# Shaping a minibinder against the phosphatase NudJ

The target was the phosphatase NudJ: MFKPHVTVACVVQAEGHFLVVEEEINHRRLWNQPAGHLEADETLIQAAQRELFEETGIRATPQSFLQLHQWIAPDNTPFLRFCFTLDLPERLPTTPHDSDIACCHWLKPEVILQADCLRSPLVAASLVCYQRGQRYPLSLLEAFNWPFPDPA

The starting design was a 65-residue minibinder: MVIVFIKYLEDPDPFYKIRRVNSIEEIKRILDEEGYDVEYLQQEAASADNSIIVLDVRVRKKENQ

The site spanned the target's stretch from L113 to R132, a strand and loop from H69 to D75, and a patch from I25 to L30. At the outset, the binder's first strand laid I3 against target L113 and F5 against L118, S120 and P121. A binder loop placed F15 on the I25 patch and Y16 against W71, P74 and P121.

Every structure and every effect on binding described here came from a computer model's assessment of the interface, and none was measured. Each variant was made from the best design so far and compared with it.

## 1. Position 5

The first variant changed F to I at position 5, and predicted affinity worsened sharply. Binder F5 had rested against target L118, S120 and P121, but with isoleucine the binder could not be placed reliably. A shorter, branched side chain probably could not cover that surface as the flat ring had. The starting design was kept.

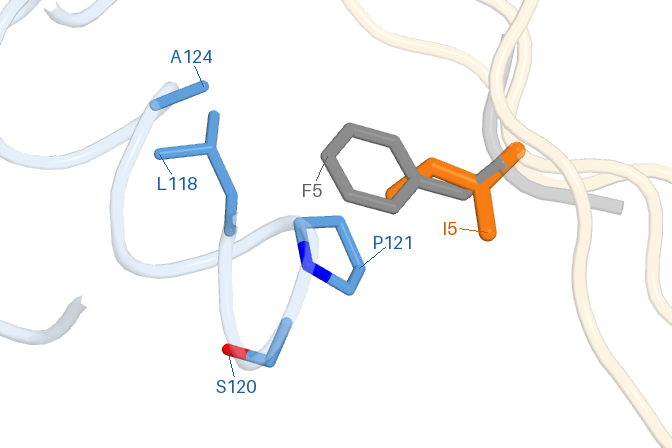
F to I at position 5, laid onto the earlier pose near L118, S120, P121 and A124, with the old side chain gray, the new one orange and target residues blue. The close-ups each come from a single predicted structure, whose polar contacts are dashed; the description keeps to bonds found in a majority of the models.

## 2. Position 20

With R to H at position 20, predicted affinity rose. In the binder's second strand, arginine had touched target Q114, hydrogen-bonded to the backbone of L113, Q114 and A115, and formed a salt bridge with D116. Histidine kept all but the salt bridge, while binder I52 lost touch with V128. These losses did not explain the gain, though a compact ring may pay less to hold still than flexible arginine. H20 was carried forward.

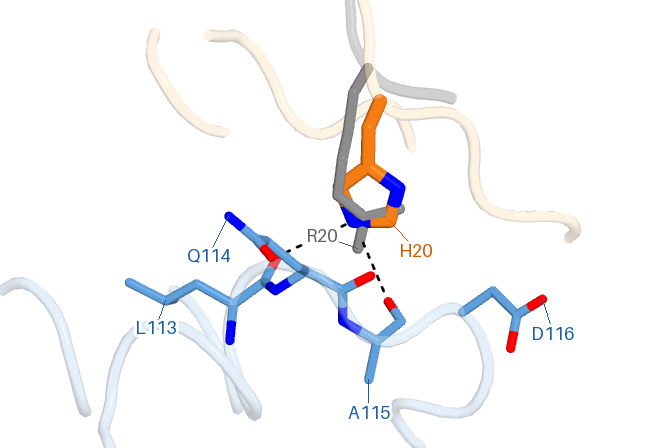
R to H at position 20, beside target L113, Q114, A115 and D116.

## 3. Positions 5 and 13

The result of F to L at position 5, with D to E at position 13, was much poorer predicted binding. The original residues had supplied the ring against target P121 and a salt bridge from a binder loop to R28. No dependable pose emerged, and this variant alone could not separate the two mutations. Neither was kept.

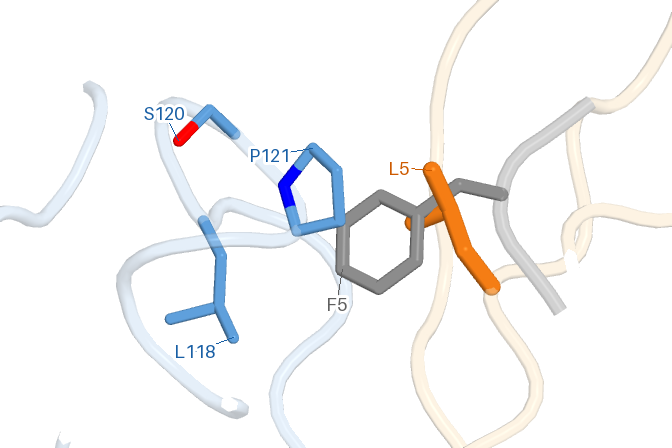
F to L at position 5, near target L118, S120 and P121.

## 4. Position 16

Changing Y to F at position 16 left predicted affinity about where it was. Phenylalanine preserved the loop's contacts with target W71, P74 and P121, losing only S120. The ring therefore seemed to matter more than its hydroxyl. Y16 stayed.

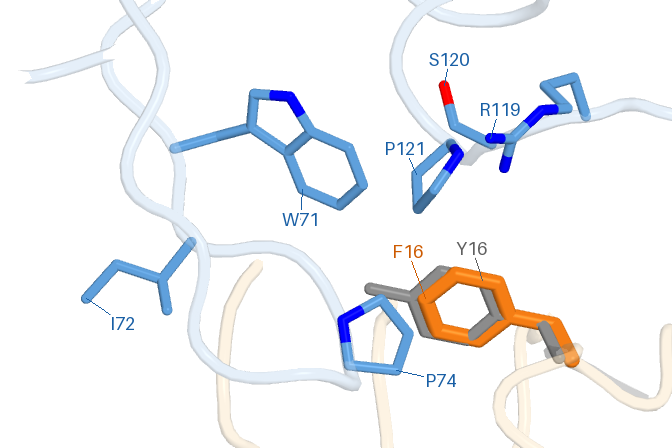
Y to F at position 16, among target W71, P74, S120 and P121.

## 5. Position 5

Next came F to L at position 5 alone, and predicted affinity fell steeply. The contacts with target L118, S120 and P121 again gave way to an uncertain pose, so this mutation could account for variant 3 without help from position 13. Both isoleucine and leucine are hydrophobic, which suggested that this spot needed the size or shape of an aromatic ring. F5 was retained.

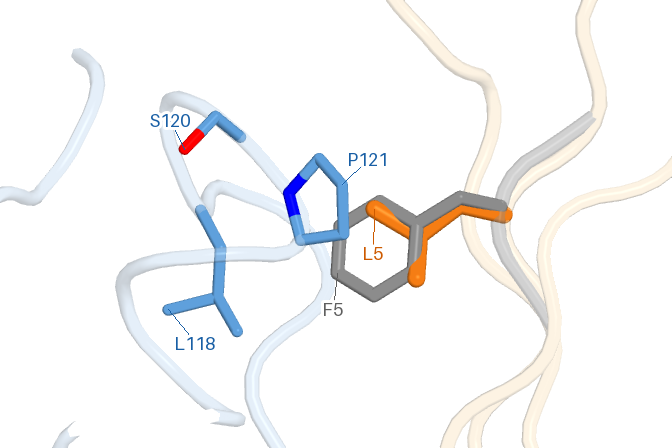
F to L at position 5, with target L118, S120 and P121.

## 6. Position 52

Under I to W at position 52, modelled affinity moved downward. From the binder's fourth strand, tryptophan touched the same target residues as isoleucine: P121, A124 and A125. The extra bulk gained no new partners and may have fitted awkwardly against the helix. It was discarded.

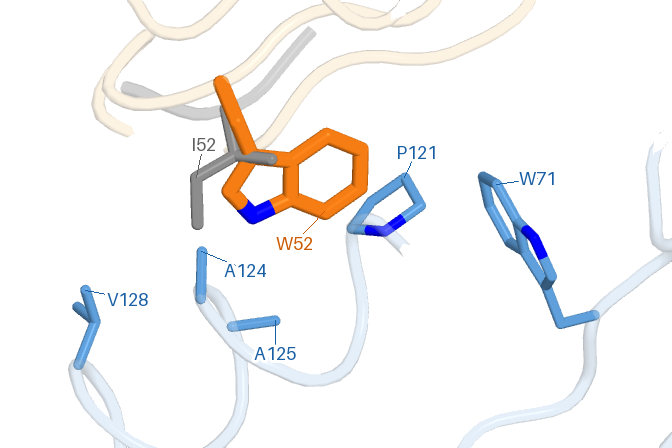
I to W at position 52, near target P121, A124 and A125.

## 7. Positions 3 and 7

Pairing I to N at position 3 with K to R at position 7 gave poorer predicted binding. In the first strand, asparagine traded a nonpolar contact with target L113 for a hydrogen bond to its backbone. Arginine still touched P74 but lacked lysine's backbone hydrogen bond there. Binder H20 also exchanged its bond to L113 for one to D116. Either mutation could have been responsible, and both were dropped.

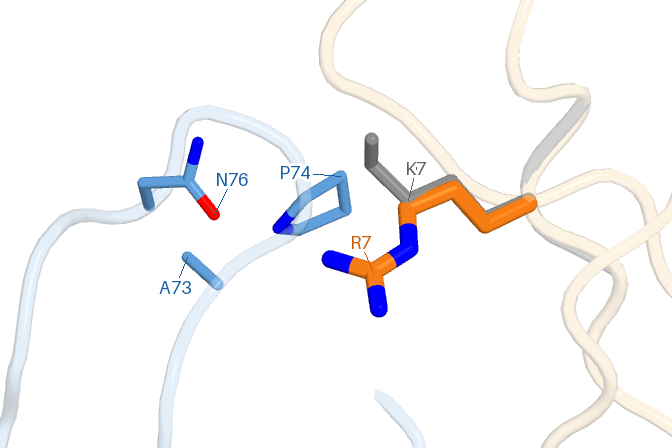
K to R at position 7, beside target A73, P74 and N76.

## 8. Position 14

Substituting P to F at position 14 greatly weakened predicted affinity. This binder loop proline had only grazed target P74, and with phenylalanine the model found no trustworthy arrangement. A large, wholly nonpolar ring may have been ill suited beside the acidic D75. The mutation was not kept.

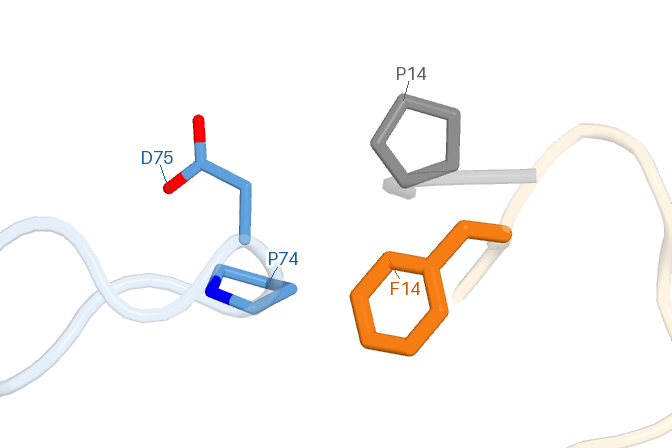
P to F at position 14, next to target P74 and D75.

## 9. Positions 20 and 50

This variant combined H to R at position 20 with N to G at position 50, and predicted affinity worsened. Arginine restored the salt bridge to target D116 and kept the backbone hydrogen bonds. Position 50, in a binder loop, made no lasting target contact with either residue. The decline agreed with variant 2, although glycine could have contributed. Both mutations were set aside.

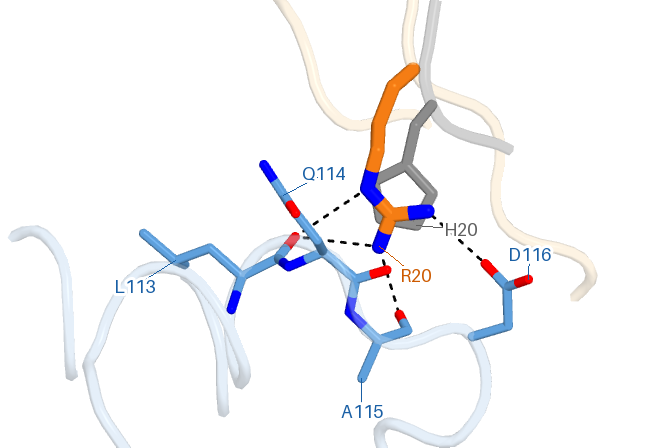
H to R at position 20, facing target L113, Q114, A115 and D116.

## 10. Positions 20 and 30

With H to R at position 20 and I to L at position 30, computed affinity declined. The D116 salt bridge returned, while neither residue at position 30, in the binder's helix, engaged the target. Leucine's share was unknown, but the comparisons consistently favored histidine at position 20: an added salt bridge did not guarantee a better interface. H20 and I30 remained.

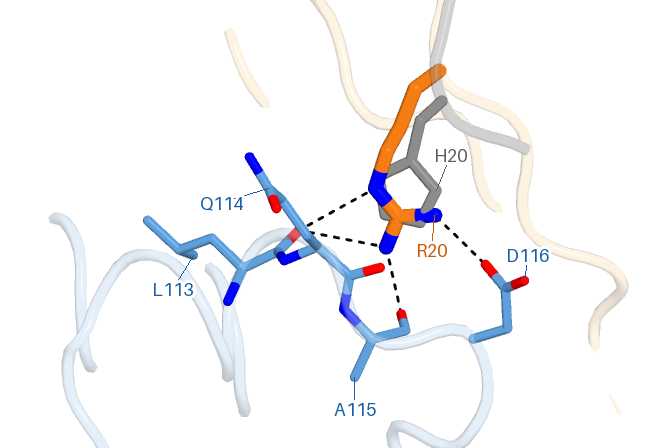
H to R at position 20, alongside target L113 through D116.

## 11. Position 14

The outcome of P to H at position 14 was improved predicted binding. Where proline had merely brushed target P74, histidine settled against both P74 and D75, although binder D13 lost its salt bridge to R28. Since phenylalanine had fared badly here, the benefit plausibly came from a smaller, polar ring suiting this acidic loop. This became the best design so far.

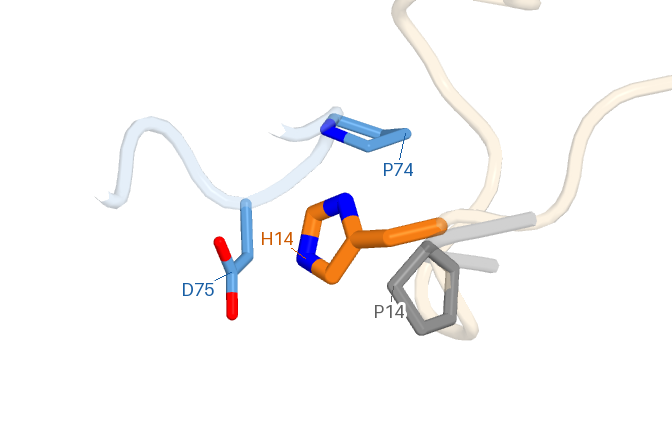
P to H at position 14, beside target P74 and D75.

## 12. Position 22

Changing N to S at position 22 left predicted affinity essentially as it was. Neither small polar residue made persistent contact with the target from this binder loop, so there was little to gain or lose. N22 stayed.

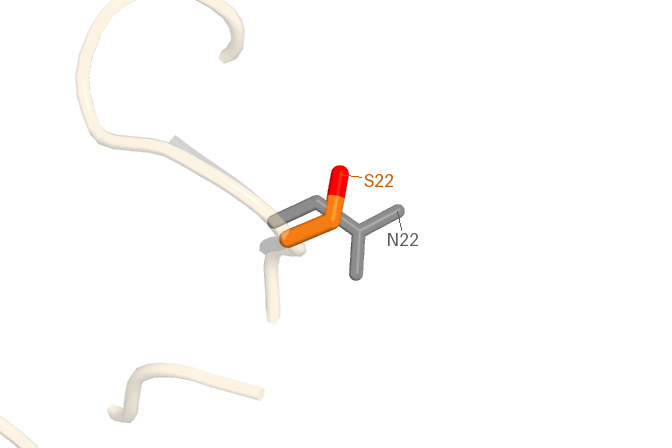
N to S at position 22, with no target residue close enough to draw.

## 13. Positions 10 and 44

The next variant carried E to D at position 10 and E to M at position 44, and predicted affinity improved greatly. Loop position 10 stayed clear of the target. In the third strand, glutamate had made no stable contact, whereas methionine lay against target W71, a natural partner for its flexible, nonpolar side chain.

The pose also shifted. Binder M1 reached Q114, A45 reached A125, and D13 regained its salt bridge to R28. Meanwhile H14 left P74, I52 left P121, and D49 lost a salt bridge to R132. Methionine offered the more visible explanation, but neither mutation was tested alone. Both were carried forward.

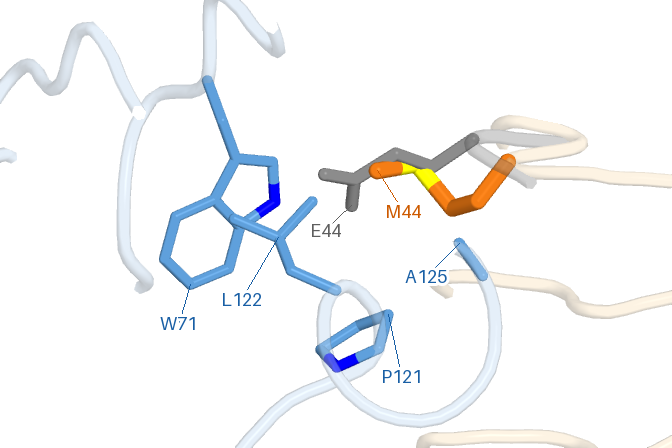
E to M at position 44, with the old binder laid onto the new pose near target W71, P121, L122 and A125.

## 14. Position 16

Under Y to V at position 16, predicted affinity dropped sharply. Tyrosine had bridged target W71, P74, S120 and P121, whereas valine only skimmed R28 and P74. Given that phenylalanine had been tolerated, this pointed to a need for a broad aromatic face. Y16 was kept.

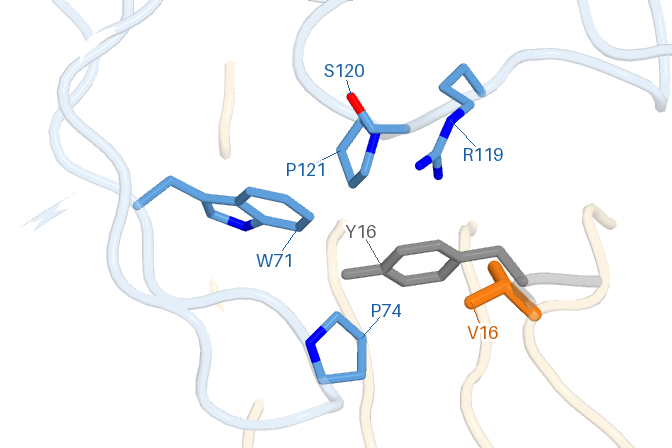
Y to V at position 16, amid target W71, P74, S120 and P121.

## 15. Position 46

For A to E at position 46, the prediction was much poorer binding. This third-strand alanine had lightly touched target V128 and R132. Glutamate formed no salt bridge with R132, nor any other lasting contact. The pose shifted, costing the binder its M1–Q114, F5–A124 and D13–R28 contacts, despite gains by K7, H14 and H20. A larger, charged side chain near V128 may have forced the movement. It was discarded.

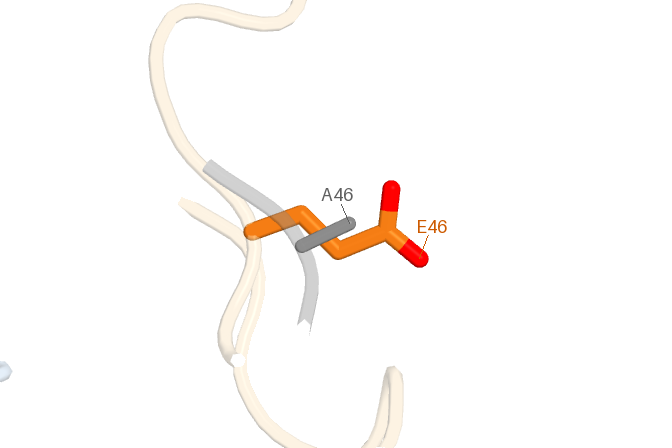
A to E at position 46, with the old binder laid onto the new pose and no target residue close enough to draw.

## 16. Positions 52 and 58

Combining I to R at position 52 with R to Y at position 58 greatly weakened predicted affinity. Both lay in the fourth strand, where I52 had grazed target L113 and V128, and R58 had touched P74 and hydrogen-bonded to the backbone of I72 and A73. The binder adopted a different pose, with R52 against L92 and P93 and Y58 disengaged. The new charge, the lost hydrogen bonds or both could have been responsible. Neither mutation was kept.

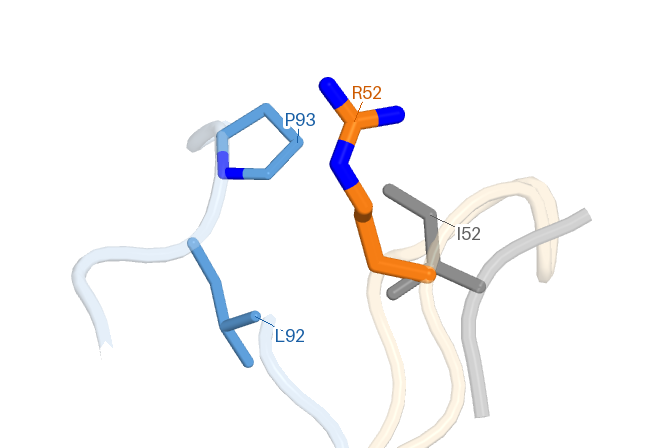
I to R at position 52, with the old binder laid onto the new pose near target L92 and P93.

## 17. Position 3

With I to K at position 3, predicted affinity worsened considerably. Lysine still touched target L113 and added hydrogen bonds to the backbone of L113 and A115. However, binder H20 lost its own bond to L113, and M1 left Q114. As with asparagine in variant 7, a polar residue here may have competed with H20 for the same backbone. I3 stayed.

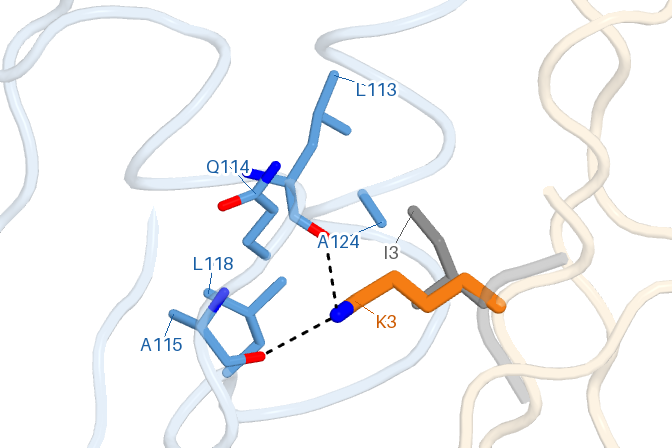
K in place of I at position 3, near target L113, Q114, A115, L118 and A124.

## What this target wants from a binder

The best design overall was variant 13: MVIVFIKYLDDPDHFYKIRHVNSIEEIKRILDEEGYDVEYLQQMAASADNSIIVLDVRVRKKENQ

It carried E to D at position 10, P to H at position 14, R to H at position 20 and E to M at position 44. Its interface was modelled with confidence, and its predicted binding was far better than at the start.

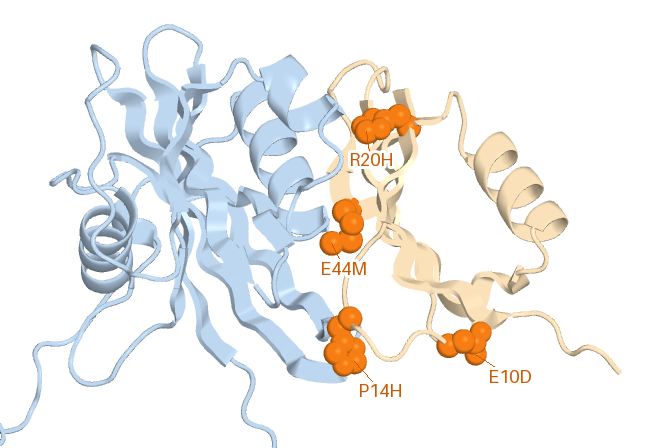
The final complex, with the target pale blue, the binder pale orange and side chains that differ from the start as orange spheres.

The predictions favored aromatic rings around target P121: phenylalanine at binder position 5, and tyrosine or phenylalanine at 16. They favored isoleucine at 3 against L113, histidine at 20 along the neighboring backbone, and histidine at 14 beside D75. Methionine at 44 against W71 belonged to the largest gain, though only together with D10.

Other binder contacts were never tested alone: F15 on the I25 patch, D13 paired with R28, I18 against D116 and L118, A45 and V54 on the target helix, D56 hydrogen-bonded to W71, and K7 and R58 at P74.

The predictions argued against aliphatic replacements at 5 or 16, lysine at 3, phenylalanine at 14, tryptophan at 52 and glutamate at 46. Overall, they favored well-fitting rings and nonpolar contacts over simply adding charges or hydrogen bonds.